# Nanobody variants against a RelE/ParE family toxin

The target is a type II toxin-antitoxin system RelE/ParE family toxin from the Terrabacteria group.

Target sequence: MRYRIRFTAEAQREGNRLPGHVRQRILRLVEGQAADPYPTEAVELRDCPGFHRIRVDRRRLVYFVDEDAGIVWIIRTGLKHGPEFYQDLPSPG

Starting nanobody, numbered sequentially along the chain: QVQLVESGGGLVQAGDSLRLSCAASGRIGINYGLGWFRQALGKEREFVAVIDWSSGSTYYTDSVKGRFTISRDNAKNTVYLQMNSLKPEDTAVYYCARPVLLVDVDGKPHLPRLYWGQGTQVTVSS

Predicted structure:
């Protein structure tokens, strides 16, 4: 199965601000999600079915899997500074 | 689990107004909206209006712009749909819903993962 990848406006803006080498690492992770959005390092957010996160050093890749449409939505690509990073999400991981 | 309780439907005449309410039990969530869809007899369910629960931004389908207003009361965890200048074509079952609300790079809202309330009938006679 192959998923389409889409970015929210927020995720795109965050990604545009990443250092180039970090951006490339995240883009390779995102490309892998087209084939498998559920790698073992991904954690589903407990109170938000379909929302997942992957740790990338000090950063978090947060995404939502729309199984009905076959789309993986990239939500956040930002640096985690503490619990407030997840304040905009339904359930911090 | 968030439960949605709708009220305010009824039978009205064309040109009348009606206000729907939907109270949510539990946290709406920041990447979620609270809003309304409707389904007329023999038609597919369609989007009407939604509020982004974190930003307060509102989105409407074109056919209701200028006539319907969605609003919220954060303290009561409640969303309202004020429907003015009602027309017979507004006749439908109106469903409160808590969709995931994702805004793409063009500013267009996407509402995946929809769960519906039981609905409230609005009937507009000519």
């Amino acid at each position: 199965m192959r998923y389409r990848i889409r970015f929210t406006a927020e995720a795109q803006r965050e990604g545009n601000r990443l250092p180039g080498h970090v951006r490339q690492r995240i883009l390779r992770l995102v490309e892998g999600q087209a084939a498998d959005p559920y790698p073992t390092e991904a954690v589903e957010l407990r109170d938000c079915p379909g929302f997942h996160r992957i740790r990338v050093d000090r950063r978090r890749l947060v995404y939502f899997v729309d199984e009905d449409a076959g789309i993986v939505w990239i939500i956040r690509t930002g640096l985690k500074h503490g619990p407030e990073f997840y304040q905009d999400l339904p359930s911090p991981g | 689990q968030v439960q949605l309780v709708e009220s305010g439907g009824g039978l009205v005449q064309a040109g009348d107004s009606l206000r729907l309410s939907c109270a949510a039990s539990g946290r709406i969530g920041i990447n979620y909206g609270l809003g309304w869809f409707r389904q007329a007899l023999g038609k597919e369910r369609e989007f009407v209006a939604v509020i982004d629960w974190s930003s307060g931004s509102t989105y409407y389908t074109d056919s209701v712009k200028g006539r319907f207003t969605i609003s919220r009361d954060n303290a009561k965890n409640t969303v309202y749909l004020q429907m003015n200048s009602l027309k017979p074509e507004d006749t439908a079952v109106y469903y409160c819903a808590r969709p995931v609300l994702l805004v793409d790079v063009d500013g267009k809202p996407h509402l995946p993962r929809l769960y519906w309330g039981q609905g409230t009938q609005v009937t507009v006679s000519s």

The structures here are all models, so read every effect on binding as a prediction, not a measurement.

## G29T + N31A + Y32M

Benchmarked against the starting design, the first parent, G29T + N31A + Y32M ranks about equally for predicted binding. In CDR1, T29 gains a hydrogen bond to the backbone of target D88 and packs against D88, L89 and P90. A31 still touches target F51, but M32 loses the tyrosine's contacts with F51 and P90. Gains and losses may cancel, and the parent stays.

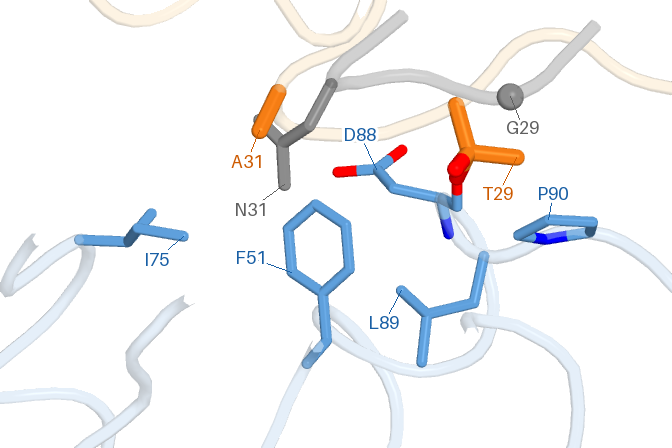
G29T and N31A near target F51, D88, L89 and P90, with old side chains gray, new ones orange and target residues blue. Dashes in these pictures mark polar contacts in a single prediction; the text counts only contacts that most of the models share.

## D104W + R113M

Upon D104W + R113M, the complex is predicted to form far less readily. In the parent's CDR3, D104 forms a salt bridge with target R6 and packs against W73, while R113 touches target F64 and hydrogen bonds to the P49 backbone. Both charges are removed at once, and the variant has no reliable pose to show which matters more.

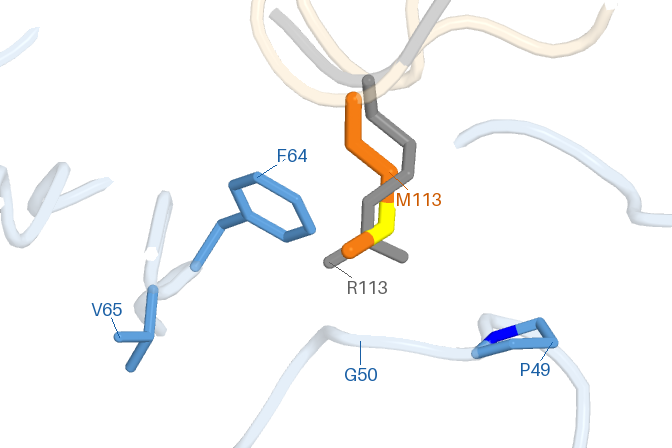
R113M near target P49, G50 and F64.

## N31Y

The binder bearing N31Y is predicted to engage the target more tightly than the parent does. N31 touches only target F51, whereas Y31 also reaches I75. An aromatic ring probably covers this hydrophobic patch better than a small polar amide. This variant becomes the parent.

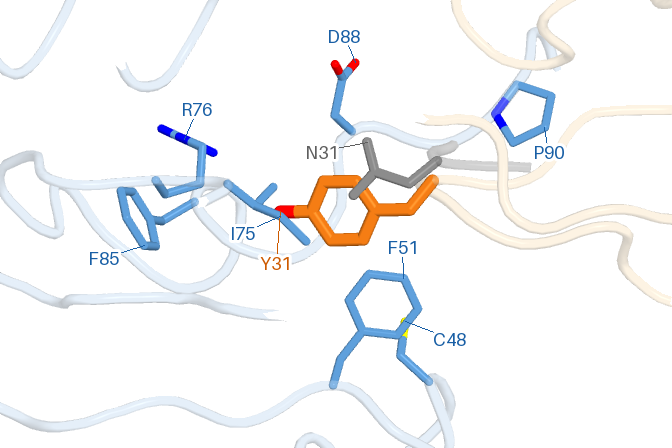
N31Y near target C48, F51, I75 and R76.

## R27K

Compared with the new parent, R27K ranks about the same for predicted binding. R27, in CDR1, forms a salt bridge with target D47, while K27 keeps the charge but finds no lasting contact. That bridge apparently contributes little, as is common for exposed ion pairs. R27 stays.

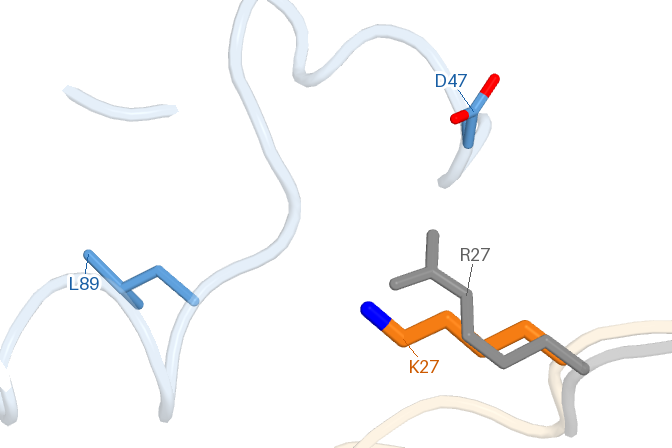
R27K near target D47 and L89.

## G29W + Y32F

With G29W + Y32F, the modeled complex forms less readily. G29 only grazes target P90, while W29 lies against D88, L89 and P90. F32 keeps target F51 and adds C48. Binder R27 also gains a salt bridge with target D88, and binder L102 reaches target F64. These extra contacts don't explain the loss, and neither change is kept.

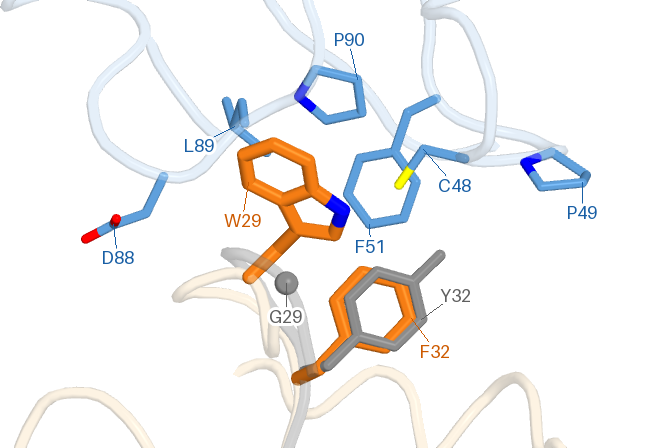
Y32F and G29W near target C48, F51, D88, L89 and P90.

## G29S + R113N

The binder carrying G29S + R113N is expected to engage the target about as tightly as the parent. S29 trades a glancing contact with target P90 for one with D88, and the shorter N113 loses the arginine's packing on target F64. The parent stays, but R113 looks dispensable, which points toward D104W as the likelier problem in D104W + R113M.

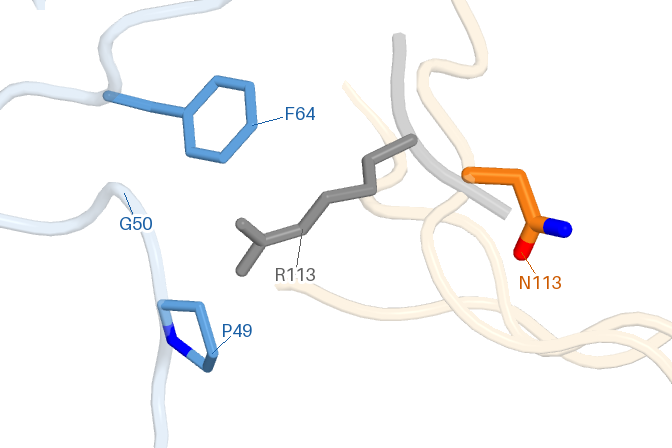
R113N near target P49, G50 and F64.

## I30S + P112Y

Set against the parent, I30S + P112Y ranks higher for predicted binding. S30 gives up the isoleucine's packing along target Y86 to L89, near the C-terminus. In CDR3, Y112 keeps the proline's contacts with target F64 and D66, adds W73, and hydrogen bonds to D66 and W73. Binder L102 also picks up target F64.

Tyrosine plausibly suits this spot because it offers a ring to the aromatics and a hydroxyl to polar partners, although the two changes aren't tested separately. Both carry forward into the new parent.

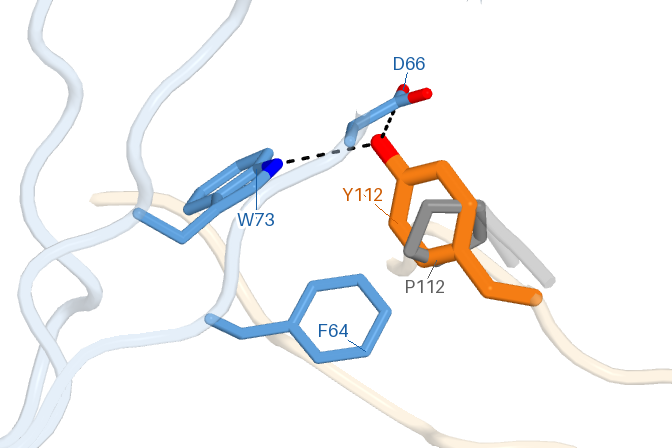
P112Y near target F64, D66 and W73.

## D104E

Upon D104E, the complex is predicted to form far less readily. No dependable pose remains, even though glutamate keeps the negative charge. The aspartate pairs with target R6 while resting against W73, and one extra methylene may be enough to spoil that geometry. D104 stays.

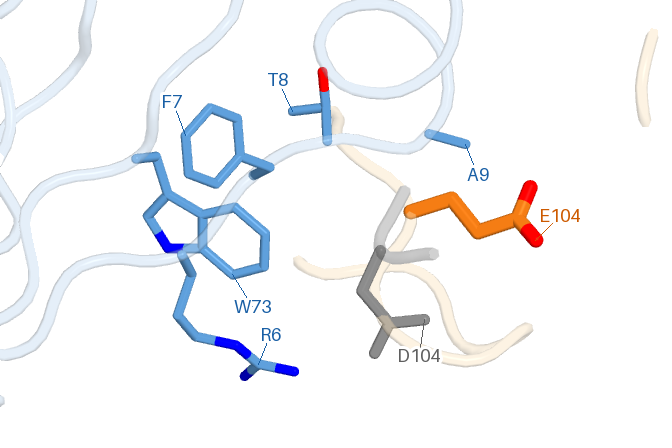
D104E laid onto the parent's pose, near target R6 and W73.

## S55D + L102I + Y112P

The binder bearing S55D + L102I + Y112P is predicted to engage the target less tightly than the parent. Going back to P112 removes the packing on target W73 and the hydrogen bonds to D66 and W73. I102 keeps target F64, W73 and I75 but loses T8, and the backbone hydrogen bond between binder V103 and target A9 disappears. Position 55, in CDR2, has no stable contact either way. Any of the three changes could contribute, and none is kept.

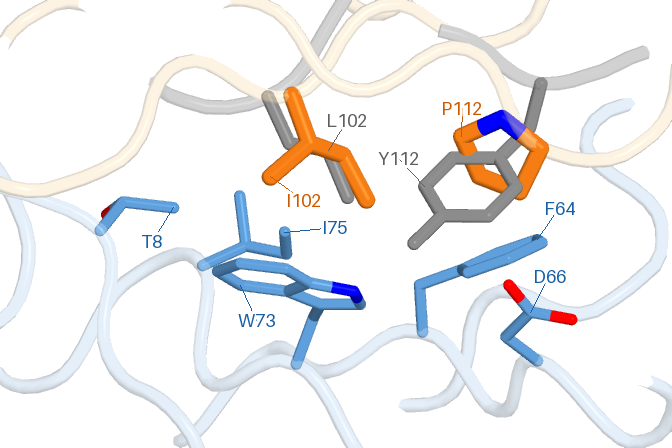
L102I and Y112P near target T8, F64, D66, W73 and I75.

## S55D

Measured against the parent in the models, S55D alone ranks lower for predicted binding. Neither side chain holds a contact with the target, yet the pose shifts and binder Y31 picks up target P90. The added charge may act indirectly, but the contacts don't show how. S55 stays, and this result means the previous loss can't simply be blamed on Y112P.

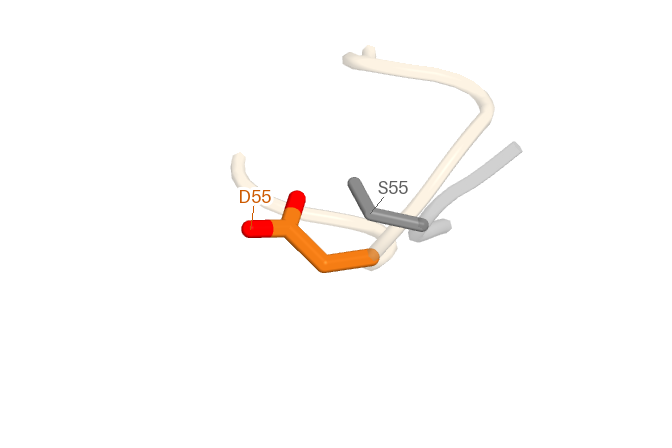
S55D, with no target residue close enough to be drawn.

## S54K + L102V + D104R

With S54K + L102V + D104R, the modeled complex forms far less readily. There is no trustworthy pose to inspect. S54, in CDR2, has no regular contact to lose, but valine shortens the side chain lying on target F64, W73 and I75, and R104 puts a positive charge where the partner of target R6 used to be. Repulsion is a plausible contributor, though not isolated here. The parent stays.

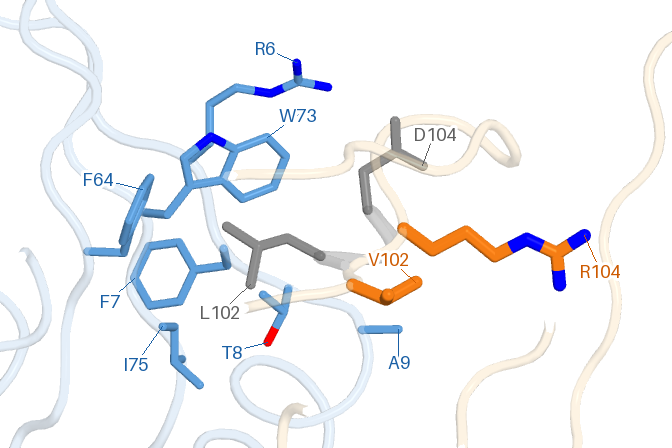
D104R and L102V laid onto the parent's pose, near target R6, F64, W73 and I75.

## L102I

The binder with L102I alone is expected to engage the target about as tightly as the parent. Isoleucine loses target T8 but still packs against F64, W73 and I75. This hydrophobic patch seems to accept either isomer, with T8 adding little. L102 stays for now.

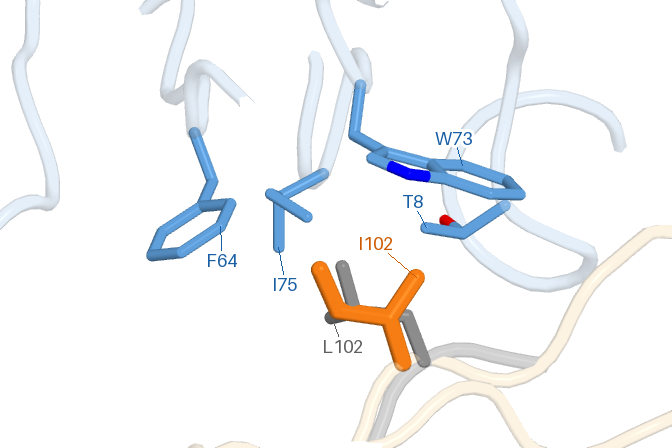
L102I near target T8, F64, W73 and I75.

## S30Y + V105L

Benchmarked against the parent, S30Y + V105L ranks far lower for predicted binding. Where S30 has no stable contact, Y30 hydrogen bonds to target E10 and packs against D88. In CDR3, L105 touches target Q12 just as valine does. The pose shifts, and binder H110 gains a hydrogen bond to target R6. The added bulk may force a poorer overall fit despite the new bonds, and both changes are dropped.

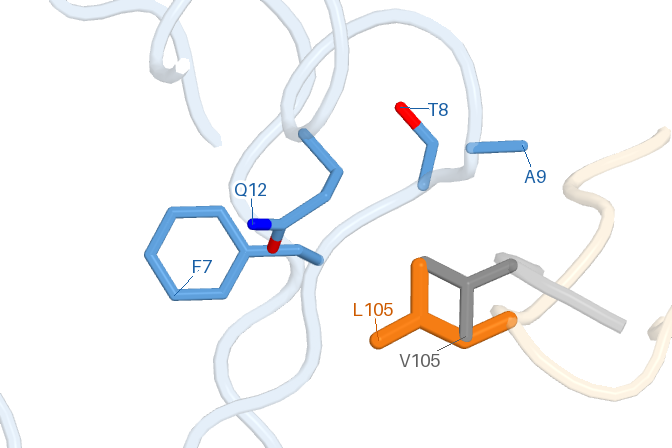
V105L near target F7, A9 and Q12.

## L102F

Upon L102F, the complex is predicted to form less readily. F102 keeps all of the leucine's partners and adds target F51, but the pose shifts: binder V100 loses target F64, and binder Y32 touches target P90. Since leucine and isoleucine both fit, the ring is probably too large and displaces neighboring packing. The parent stays.

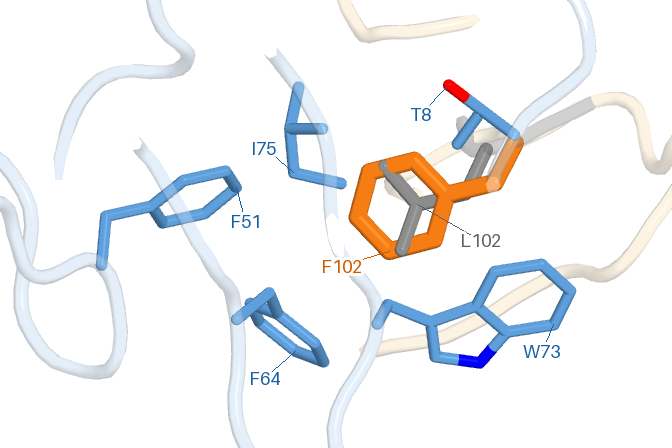
L102F near target T8, F51, F64, W73 and I75.

## Y31F + L102F + V105A

The binder bearing Y31F + L102F + V105A is predicted to engage the target far less tightly than the parent. F31 keeps target I75 but trades F51 and R76 for L89 and P90. F102 again reaches target F51, which binder V100 now loses. A105 only brushes target F7, A9 and Q12, where valine packs against Q12.

In the shifted pose, binder R27 bonds to target Q87 and D88, and binder Y32 touches P90. The loss exceeds that of L102F alone, so Y31F, V105A or both probably add to it. None is kept.

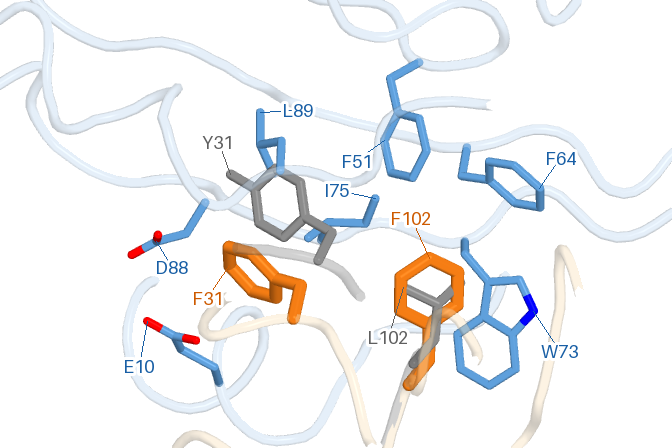
Y31F and L102F near target F51, F64, W73, I75 and L89.

## V105E

Compared with the parent, V105E ranks lower for predicted binding. Glutamate loses the valine's packing on target Q12 and only skims F7 and A9. The pose shifts, with binder Y31 reaching target L89. Leucine and alanine here also appear only in losing variants, so the site may prefer valine's compact, branched shape. V105 stays.

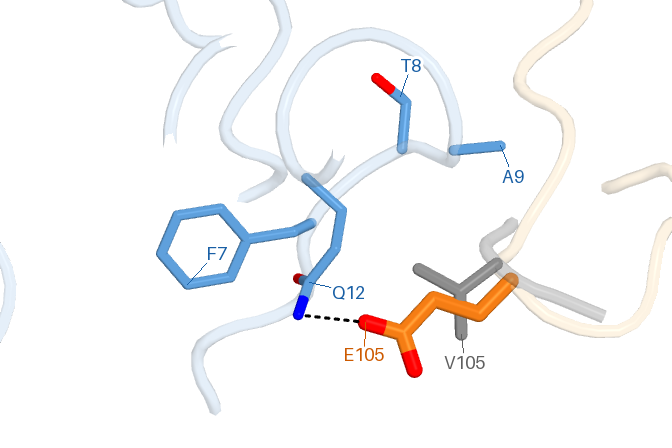
V105E near target F7, A9 and Q12.

## S30I + D104E

With S30I + D104E, the modeled complex forms far less readily. As with D104E alone, no reliable pose emerges. Restoring the isoleucine that once lay along the target's C-terminal stretch doesn't make up for replacing the aspartate beside target R6. The parent stays.

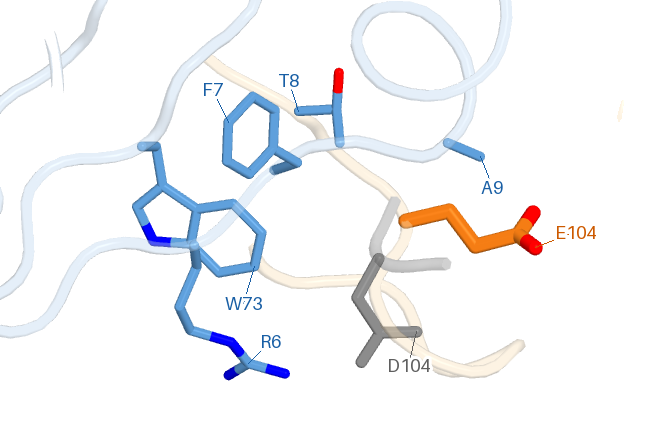
D104E laid onto the parent's pose, near target R6, T8 and W73.

## D52S + L102I + L111F

The binder carrying D52S + L102I + L111F is predicted to engage the target more tightly than the parent. I102 again keeps target F64, W73 and I75 and loses T8. Neither position 52 in CDR2 nor position 111 in CDR3 holds a target contact before or after, so the contacts don't explain the gain. Because L102I alone is neutral, the benefit probably involves D52S, L111F or the combination, perhaps through loop shape or charge. All three carry forward.

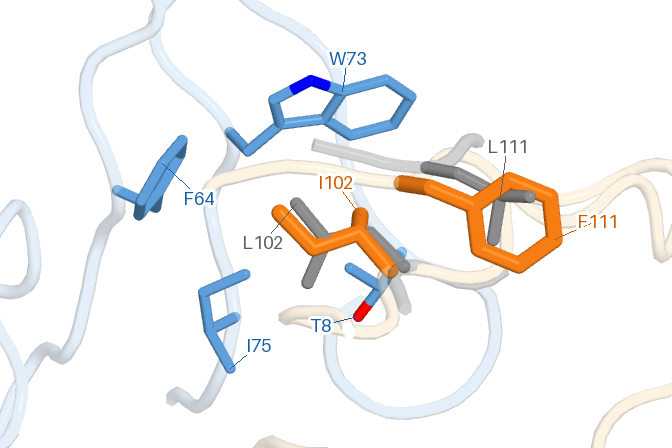
L102I and L111F, with target T8, F64, W73 and I75.

## The best design

The best design combines I30S + N31Y + D52S + L102I + L111F + P112Y. It ranks far above the start for predicted binding, and its interface is modeled with confidence.

Final sequence: QVQLVESGGGLVQAGDSLRLSCAASGRIGSYYGLGWFRQALGKEREFVAVISWSSGSTYYTDSVKGRFTISRDNAKNTVYLQMNSLKPEDTAVYYCARPVLIVDVDGKPHFYRLYWGQGTQVTVSS

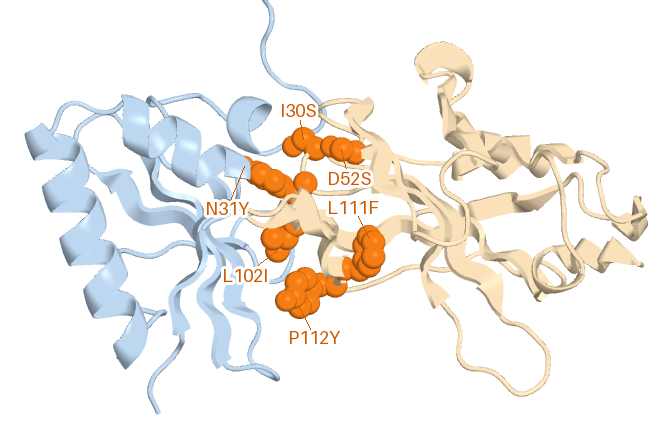
The whole final complex, with the target pale blue, the binder pale orange and side chains that differ from the start as orange spheres.

## What this target wants

The predictions favor a binder that covers the hydrophobic strand surface formed by target F51, F64, W73 and I75. That means tyrosine at binder position 31 against F51 and I75, and leucine or isoleucine at 102 against F64, W73 and I75, supported by binder V100 and H110. Tyrosine at 112 also looks well suited, packing and hydrogen bonding around target D66 and W73.

The strictest preference is for aspartate at binder position 104, paired with target R6. Every variant that replaces it loses a reliable pose, even with glutamate. On either side, the best design keeps the backbone bond from binder V103 to target A9 and the packing of binder V105 on target Q12.

The predictions argue against phenylalanine at binder position 102, glutamate at 105 and aspartate at 55. The contacts of binder R27 and R113 look optional, and variants that add contacts with target Q87 to P90 bring no predicted gain, especially when the pose shifts.